Side-chain swaps in a nanobody designed against 2-nitropropane dioxygenase

The target is 2-nitropropane dioxygenase from Fusarium solani.

Target sequence: MPKPLDIDGFECAGHVGESDITNFILLSKARQTLKLPFIASGGFADGHGLAAALCLGTCGINMGTRFMCTQEAPIHDNVKEAIVRAEETDTTLVVRRWKNTTRFYKNKVALEALKVEKESTSGEFEELAPLVNGERFKEVFINGDLEFDVWITGQVMGLIHDIPTCDELVKIIVKEAKIALKEKLSILAPELKL

Starting nanobody, numbered sequentially along the chain: QVQLQESGGGLVQAGGSLRLTCALSERAFRFNRLGWFRQPPGKEREFVASLHWNSGITHYTDSVKGRFTISRDNAENTLYLQMNSLKTEDTAVYYCAAGPSLYKGSTNWVKYWGQGTQVTVSS

A model of the two together, with the target as the first chain:
Amino acid sequence: MPKPLDIDGFECAGHVGESDITNFILLSKARQTLKLPFIASGGFADGHGLAAALCLGTCGINMGTRFMCTQEAPIHDNVKEAIVRAEETDTTLVVRRWKNTTRFYKNKVALEALKVEKESTSGEFEELAPLVNGERFKEVFINGDLEFDVWITGQVMGLIHDIPTCDELVKIIVKEAKIALKEKLSILAPELKL
Amino acid sequence: QVQLQESGGGLVQAGGSLRLTCALSERAFRFNRLGWFRQPPGKEREFVASLHWNSGITHYTDSVKGRFTISRDNAENTLYLQMNSLKTEDTAVYYCAAGPSLYKGSTNWVKYWGQGTQVTVSS
């Protein structure tokens, strides 16, 4: 089964790769080098992000963390509230020492994992594995205990401020993108009077 | 500190019109979702209308569709509720609200409330 080309930037939740290249650069590079259409994941939460991604060369965006904050998302309200309250700096990266860098919501478990990774003299993944294997992450989503296990979110949390329905969210994003593009075209080409 | 301040309530005859105004503090914009609830006499507070500030997308409870219009003024930092074809059933204290979700059937996600303004519709 063919999958669409999907470009994952450093901003995304979960596995972020090892090169630390954000979508602002990565999408422009993809536009210059890829012949096929592509979509982008990571760093998008609203229609301004969609407008920017289109201008950088993508034909669309994919959003994970943004859709966790919807009425329909089957996760505890505490998780949705945590994302709405969070800043873009409330994630942390762990597992870099083993070249499997993963972005987690910055909770006590993730911070302990980061400490263990930084201070380990053995270099054995087994010291870290119980903290980052995520075997009980479902209990975070079911029970709303944000500190129970590691769980993933993107840096985009700092841009998420509401919990719409999925249908409303898509409508908001498309409408915001259209407004943003029209407004910025007016700056660049005021003679068009759009 | 977020502040929401309503004005424009009063007494009006059925079939009449009234426009409510809500002055917003800068912090109310963090959620980008603002709206109106009302509390009829002896009843719980219920959803009336909401607006997503940036896109202008609106939602209304069924009983006010076609009669009420929610709108905003970016320059004045103000939310409005234009109420036309008023009915006695519209009598209530009207509250401006802000929060991550302003949706039918729940106030759980409202973070900030105004003090309320009385609307009374006489027959």
């Amino acid at each position: 089964m063919p999958k669409p080309l999907d470009i994952d930037g450093f901003e995304c939740a979960g596995h972020v790769g090892e090169s630390d290249i954000t979508n602002f650069i990565l999408l422009s590079k993809a536009r210059q080098t890829l012949k096929l259409p592509f979509i982008a994941s990571g760093g998008f939460a609203d229609g301004h992000g969609l407008a920017a991604a289109l201008c950088l060369g993508t034909c669309g965006i994919n959003m994970g963390t943004r859709f966790m904050c919807t009425q329909e998302a089957p996760i505890h309200d505490n998780v949705k509230e945590a994302i709405v309250r969070a800043e873009e700096t409330d994630t942390t990266l762990v597992v870099r020492r083993w070249k499997n860098t993963t972005r987690f919501y910055k909770n006590k478990v993730a911070l302990e994992a980061l400490k263990v990774e930084k201070e380990s003299t053995s270099g054995e993944f087994e010291e870290l594995a119980p903290l980052v294997n995520g075997e009980r992450f479902k209990e975070v989503f079911i029970n709303g205990d944000l500190e129970f296990d590691v769980w993933i979110t993107g840096q985009v949390m700092g841009l998420i401020h509401d919990i719409p329905t999925c249908d409303e969210l898509v409508k908001i994003i498309v409408k915001e993108a259209k407004i943003a593009l029209k407004e910025k075209l007016s700056i660049l080409a005021p003679e068009l009077k759009l | 500190q977020v502040q929401l301040q309503e004005s424009g309530g009063g007494l009006v005859q059925a079939g009449g019109s009234l426009r409510l105004t809500c002055a917003l503090s800068e912090r109310a914009f963090r959620f980008n979702r603002l709206g109106w609830f009302r509390q009829p006499p002896g009843k719980e507070r219920e959803f009336v209308a909401s607006l997503h500030w940036n896109s202008g997308i609106t939602h209304y409870t069924d009983s006010v569709k076609g009669r009420f219009t929610i709108s905003r003024d970016n320059a004045e930092n103000t939310l409005y509720l234009q109420m036309n074809s008023l009915k006695t059933e519209d009598t209530a204290v009207y509250y401006c609200a802000a929060g991550p979700s302003l949706y039918k059937g729940s106030t759980n996600w409202v973070k900030y409330w105004g003090q309320g303004t009385q609307v009374t519709v006489s027959s």

All structures and effects described here are computed, with each outcome drawn from a comparison of predicted interfaces and none from measurement.

(1) Phe31Tyr and Trp109Tyr are made in the starting design, which serves as the first template. Phe31 in CDR1 rests on target Val84, while Trp109 in CDR3 lies against target Asp77, Glu81 and Ile163. The variant is annotated as affinity-lowering in the prediction, and the template is kept. It has no reliable placement on the target. The smaller tyrosine may cover less of the surface under Trp109, but the two swaps cannot be separated here.

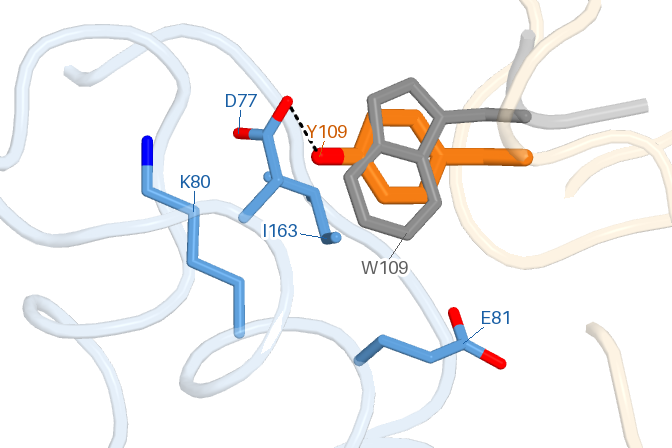
Trp109Tyr with target Asp77, Lys80, Glu81 and Ile163; in the close-ups, the old side chain is gray, the new one orange and the target's residues blue. Dashes in these pictures mark polar contacts in a single prediction; the text follows the consensus of the predictions, so the two can differ.

(2) Gly56Lys is paired with Pro100Arg. Gly56 in CDR2 only grazes target Lys175. Pro100 in CDR3 sits against target Val84, Asp162 and Ile163, and its backbone hydrogen-bonds to that of Ile163. For the complex, the pair is a predicted affinity-reducing change and is dropped. The binding pose becomes uncertain. Both residues shape the backbone, glycine by allowing unusual angles and proline by restricting them, so either replacement could disturb its loop.

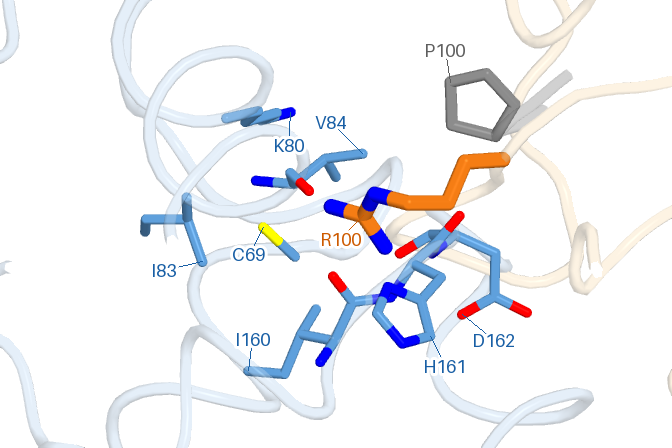
Pro100Arg, laid onto the template's pose, with nearby target residues including Val84, His161 and Asp162.

(3) Asn54Ser changes a CDR2 residue that leans on Glu176, in a target helix. Once the swap is in the sequence, affinity is expected to be higher, and this variant becomes the template. Ser54 hydrogen-bonds to Glu176, where asparagine only made contact. The shorter side chain probably holds its hydroxyl at a suitable distance from the carboxylate.

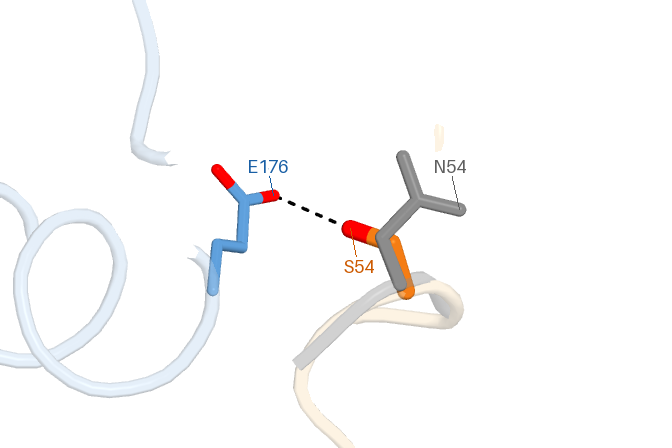
Asn54Ser with target Glu176.

(4) Phe31Leu and Arg33Leu both fall in CDR1. Phe31 contacts target Val84, and Arg33 forms salt bridges with target Asp162 and Glu168. On the modelled evidence, the pair is a loss for binding, so the template stands. No dependable pose emerges. Leucine at 33 offers the target's carboxylates no polar partner, and leucine at 31 gives up an aromatic face; either could contribute.

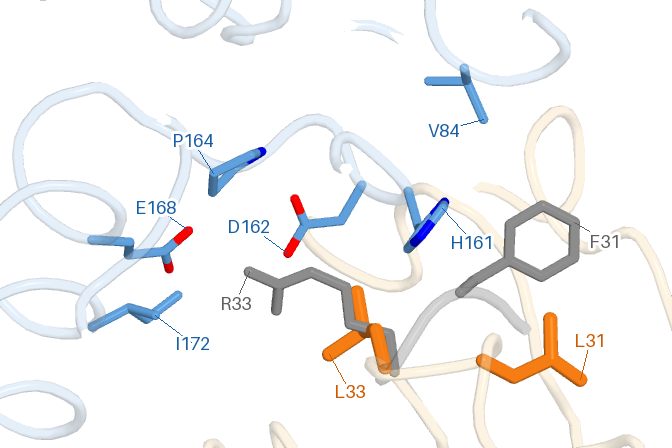
Arg33Leu and Phe31Leu with target Val84, His161, Asp162, Pro164, Glu168 and Ile172.

(5) Asn108Lys alters a CDR3 residue with no consistent contact with the target. Carrying this swap, the binder forms a predicted interaction that roughly matches that of the template, which is retained. Lys108 reaches target Asp77, lying against it and forming a salt bridge. Such a pair may add little if it is exposed, since water competes for both charges and a flexible lysine loses freedom when held.

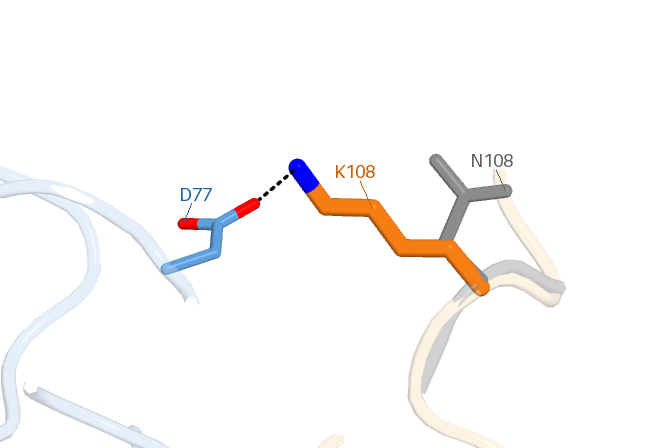
Asn108Lys with target Asp77.

(6) Ser55Gln lengthens a CDR2 residue that touches target Lys175 and hydrogen-bonds to it through the binder's backbone. The swap seems to diminish predicted affinity sharply and is not kept. The variant cannot be placed with confidence. A backbone hydrogen bond requires the loop to come close to the target helix, which may leave room for only a small side chain.

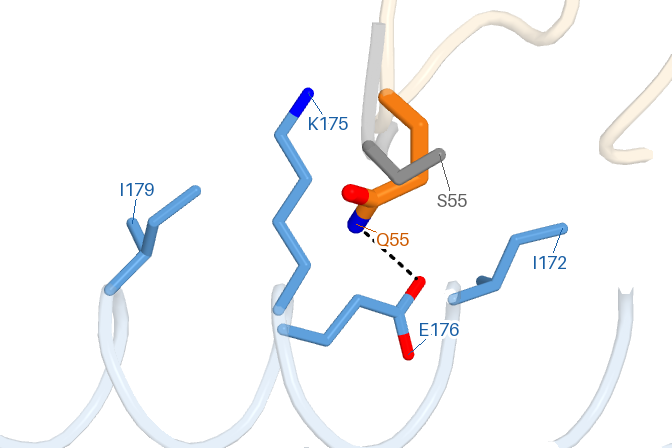
Ser55Gln with target Ile172, Lys175, Glu176 and Ile179.

(7) His52Arg and Gly56Lys are combined in CDR2. His52 rests on target Ile172, and Gly56 makes marginal contact with target Lys175. This variant is annotated as strongly affinity-lowering in the prediction and is set aside. Its position on the target is unresolved. Arginine may fit poorly against the nonpolar Ile172, and Lys56 could repel Lys175, though neither effect is isolated.

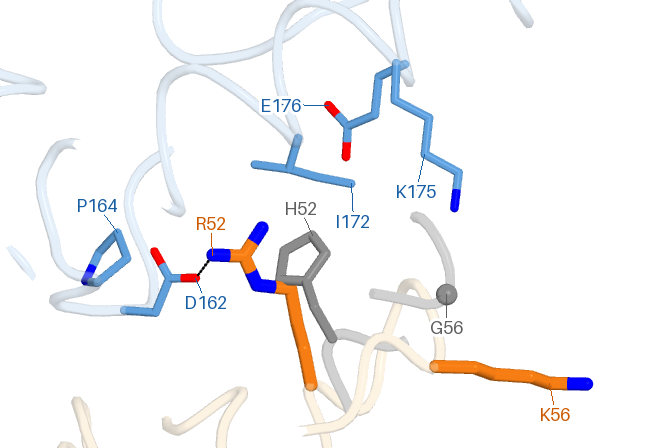
His52Arg and Gly56Lys with target Asp162, Pro164, Ile172, Lys175 and Glu176.

(8) Gly56Ser accompanies Pro100Leu. Gly56 brushes target Lys175, while Pro100 contacts target Val84, Asp162 and Ile163 and shares a backbone hydrogen bond with Ile163. For the bound nanobody, the pair is computed to be a large affinity-reducing change, and the template remains. No trustworthy pose is obtained. These uncharged replacements fare no better than the basic ones in variant 2, suggesting that backbone shape or space matters at one or both positions.

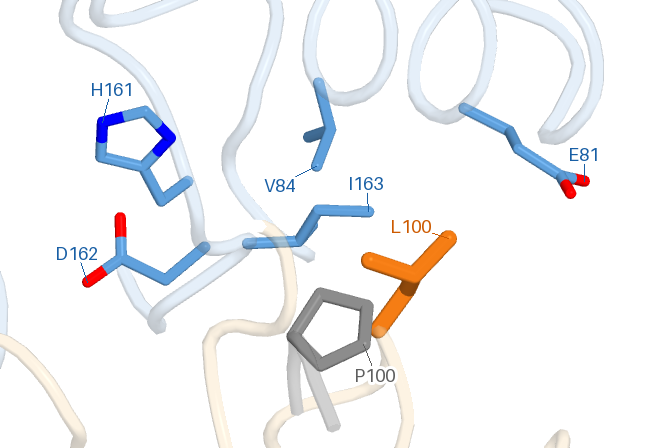
Pro100Leu with target Glu81, Val84, His161, Asp162 and Ile163.

(9) Arg33Tyr replaces the CDR1 residue that forms salt bridges with target Asp162 and Glu168. With this swap in the sequence, affinity is predicted to be much higher, and the variant becomes the template. Tyr33 lies against target Asp162 and Pro164 and hydrogen-bonds to Glu168. The neighbouring binder residue Asn32 also engages, gaining a backbone-to-backbone hydrogen bond with target His161 as well as packing and a hydrogen bond with Asp162. The ring probably seats CDR1 more closely on this target loop, while the hydroxyl preserves a polar link that the leucine of variant 4 could not offer.

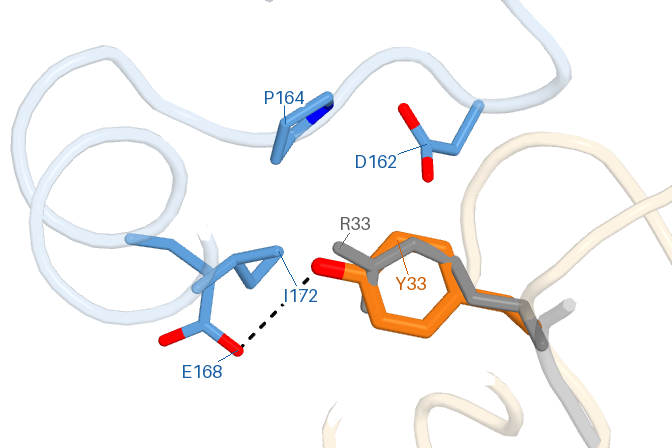
Arg33Tyr with target Asp162, Pro164, Glu168 and Ile172.

(10) Asn32Arg is made together with Asn108Lys. Asn32 shares a backbone hydrogen bond with target His161 and both touches and hydrogen-bonds to Asp162; Asn108 has no lasting contact. Judged by the prediction, the pair is a gain for binding, and both swaps pass into the template. Arg32 keeps the backbone bond, gives up the hydrogen bond to Asp162 and lies along both His161 and Asp162. Lys108 forms a salt bridge with target Asp77. Broader packing and added positive charge near acidic residues may both help. Asn108Lys alone was neutral on an earlier template, which hints at a role for Arg32, but Arg32 is not tested alone.

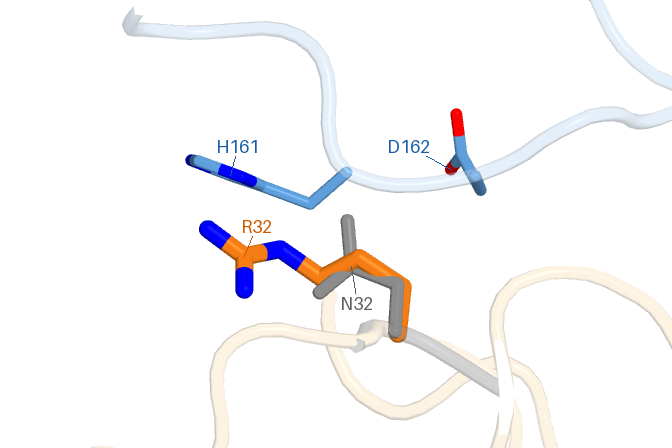
Asn32Arg with target His161 and Asp162.

(11) Phe31Tyr, by itself, adds a hydroxyl to the CDR1 ring that rests on target Val84. Carrying it, the binder is expected to interact with the target about as strongly as the template does, and Phe31 is retained. Tyr31 keeps the Val84 contact, and a close approach of like charges between binder Lys111 and target Arg85 disappears without evident benefit. The ring appears to be what counts. This tolerance casts suspicion on Trp109Tyr in variant 1, although the template there was different.

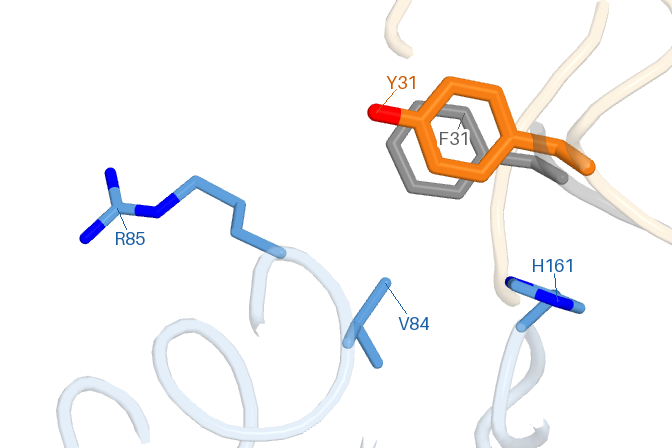
Phe31Tyr with target Val84, Arg85 and His161.

(12) Ser54Val exchanges the CDR2 residue that hydrogen-bonds to target Glu176. The swap seems to reduce modelled affinity greatly, and serine stays. Val54 touches Glu176 but cannot hydrogen-bond to it through its side chain, and binder His59 stops packing against target Glu168. A branched nonpolar group beside the carboxylate probably both leaves it without a partner and shifts the loop. Together with variant 3, this points to a small hydrogen-bond donor at position 54.

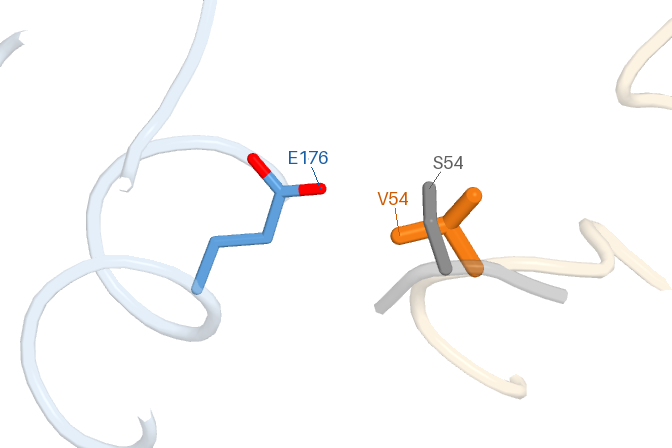
Ser54Val with target Glu176.

(13) Arg30Gln is paired with Ser55Tyr. Arg30 in CDR1 hydrogen-bonds to the backbone of target Val84, Arg85 and Ala86, lies against Arg85 and His161, and forms a salt bridge with Glu87. Ser55 touches target Ile172 and makes a backbone hydrogen bond to Lys175. The variant is annotated as severely affinity-lowering by the prediction and is discarded. It yields no credible pose. Glutamine lacks the charge and reach that arginine brings to the end of the target helix, and tyrosine may crowd position 55, as suspected in variant 6. Either could account for the result.

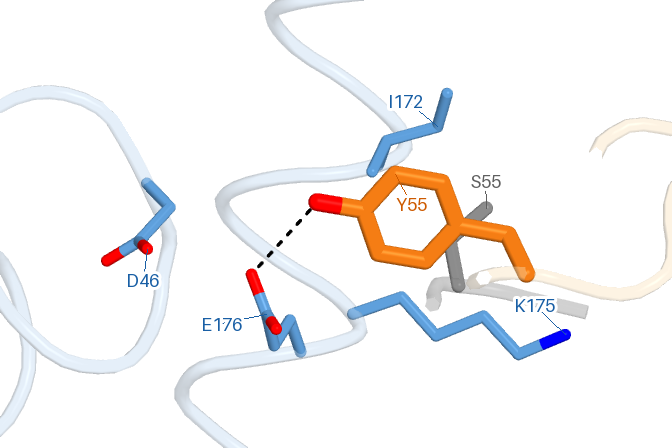
Ser55Tyr with target Asp46, Ile172, Lys175 and Glu176.

(14) Trp109Asp changes the CDR3 residue that spans target Asp77, Glu81 and Ile163. In the modelled complex, this is a major affinity-reducing change, and the template is kept. Asp109 holds no steady contact, and binder Lys108 loses its salt bridge with Asp77. Binder Ser101 leaves target Ile163, and binder Tyr103 moves from target Gln71 to Thr165 and Glu168, while Ser55 gains a contact with target Lys175. Removing a broad ring and placing a negative charge near acidic residues probably displaces CDR3.

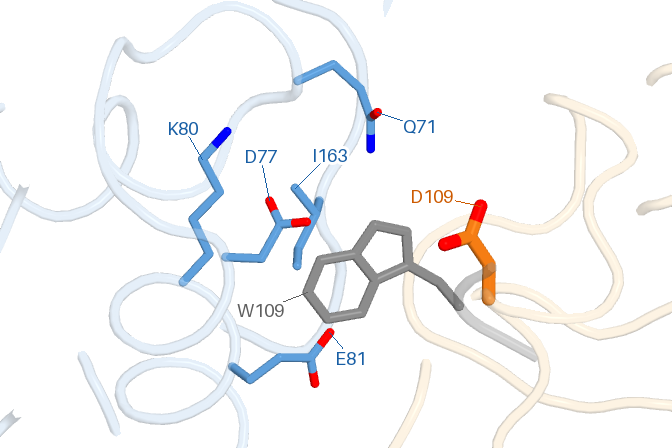
Trp109Asp with target Gln71, Asp77, Lys80, Glu81 and Ile163.

(15) Phe31Tyr is combined with Pro100Asp. Phe31 rests on target Val84; Pro100 contacts target Asp162 and Ile163 and shares a backbone hydrogen bond with the latter. Once both swaps are present, affinity is expected to be far lower, so neither is adopted. Asp100 keeps the proline's contacts, but CDR1 loosens: Tyr31 leaves Val84, Arg30 loses its bonds to the target backbone at Val84 and Ala86, and Arg32 loses its bond to His161. New packing of binder Tyr33 on Glu168 and Ser55 on Lys175 does not compensate. Since Phe31Tyr alone is neutral on this template, Pro100Asp is the likelier cause, perhaps through the missing proline ring and repulsion from Asp162.

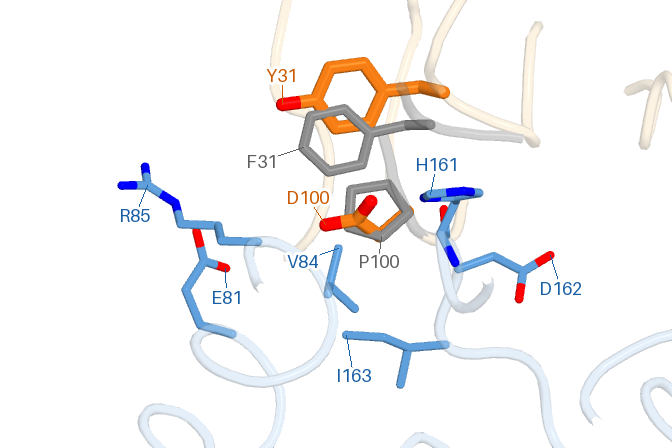
Pro100Asp and Phe31Tyr with target Glu81, Val84, Arg85, His161, Asp162 and Ile163.

(16) Phe31Pro replaces the CDR1 aromatic that contacts target Val84. As modelled, the swap is a heavy loss for binding and goes no further. The binder has no well-defined pose. Unlike tyrosine, proline removes the aromatic face and constrains the backbone, which could misalign the adjacent Arg30 and Arg32.

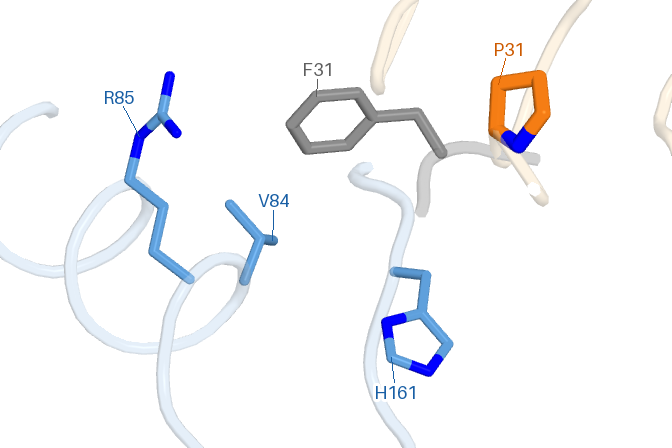
Phe31Pro, laid onto the template's pose, with target Val84, Arg85 and His161.

(17) Pro100Arg and Ser101Leu are neighbours in CDR3. Pro100 sits on target Asp162 and Ile163, with a backbone hydrogen bond to Ile163, while Ser101 hydrogen-bonds to target Gln71 and touches Ile163. Carrying both, the binder forms a predicted interaction much weaker than that of the template, which stays. Arg100 keeps the proline's contacts and adds a salt bridge with target Glu81, packing on Val84 and a hydrogen bond to the His161 backbone. Binder Tyr103 also engages target Glu168. However, Leu101 merely touches Gln71, Phe31 leaves Val84, and Arg30 loses its bonds to the Val84 and Ala86 backbone. Arginine may win its contacts at the expense of CDR1, though the lost Ser101 hydrogen bond could also matter.

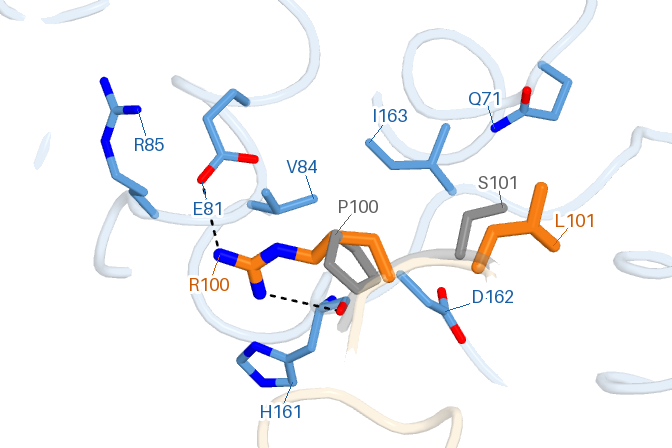
Pro100Arg and Ser101Leu with target Gln71, Glu81, Val84, Arg85, His161, Asp162 and Ile163.

(18) His52Ile alters a CDR2 residue that now hydrogen-bonds to target Asp162 as well as resting on Ile172. The swap seems to diminish computed affinity substantially and is not carried forward. No reliable pose is found. Isoleucine might suit Ile172 but cannot bond to Asp162. Considered with variant 7, the result suggests that the site favors histidine's compact, flat and polar ring.

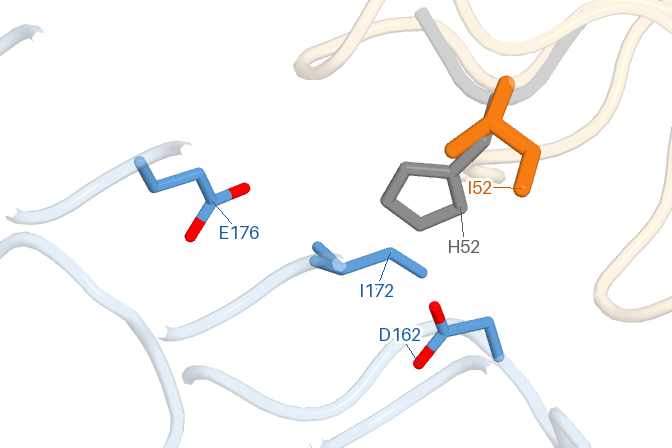
His52Ile with target Asp162, Ile172 and Glu176.

The best design overall is variant 10, which carries Asn32Arg, Arg33Tyr, Asn54Ser and Asn108Lys. Its interface is modelled with confidence, and it is predicted to bind far better than the starting nanobody.

Final sequence: QVQLQESGGGLVQAGGSLRLTCALSERAFRFRYLGWFRQPPGKEREFVASLHWSSGITHYTDSVKGRFTISRDNAENTLYLQMNSLKTEDTAVYYCAAGPSLYKGSTKWVKYWGQGTQVTVSS

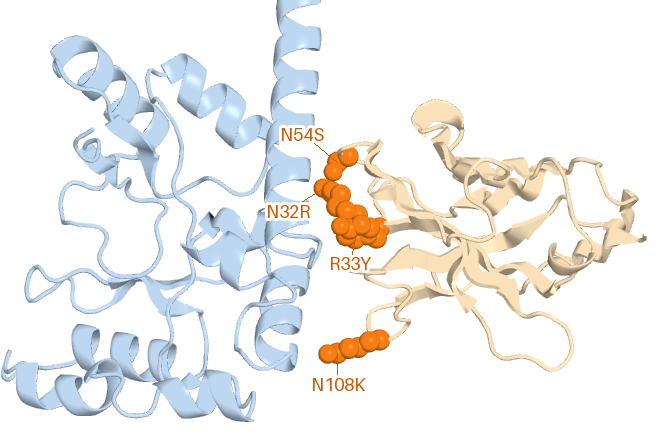
The whole final complex, with the target in pale blue, the binder in pale orange and the side chains that differ from the start as orange spheres.

The predictions favor a binder that lies closely along the target loop from His161 to Pro164 and reaches the helices on either side. At this loop, binder positions 32 and 100 supply backbone hydrogen bonds, and His52 bonds to Asp162. Tyrosine at 33, combining ring packing with a hydrogen bond to Glu168, gives the largest predicted gain. Proline is favored at 100, where every variant that replaces it fares worse, although each also carries a second swap.

Against the target helix running from Asp77 to Arg85, the predictions favor tryptophan at 109 and an aromatic ring, phenylalanine or tyrosine, at 31. Arg30 holds the end of this helix and Lys111 pairs with Glu81, though neither is tested alone. Against the helix bearing Glu168 to Glu176, serine is favored at 54 and 55, with Ile57 and His59 completing the contact.

The predictions argue against larger side chains at 55, nonpolar ones at 52 or 54, proline at 31, and acids at 109 and probably 100. Gly56 is most safely left in place, though its role is never isolated. Despite the many acidic residues on this surface, a salt bridge is no guarantee of improvement: the one at 108 is neutral alone, and those at 33 are outdone by a ring with a hydroxyl.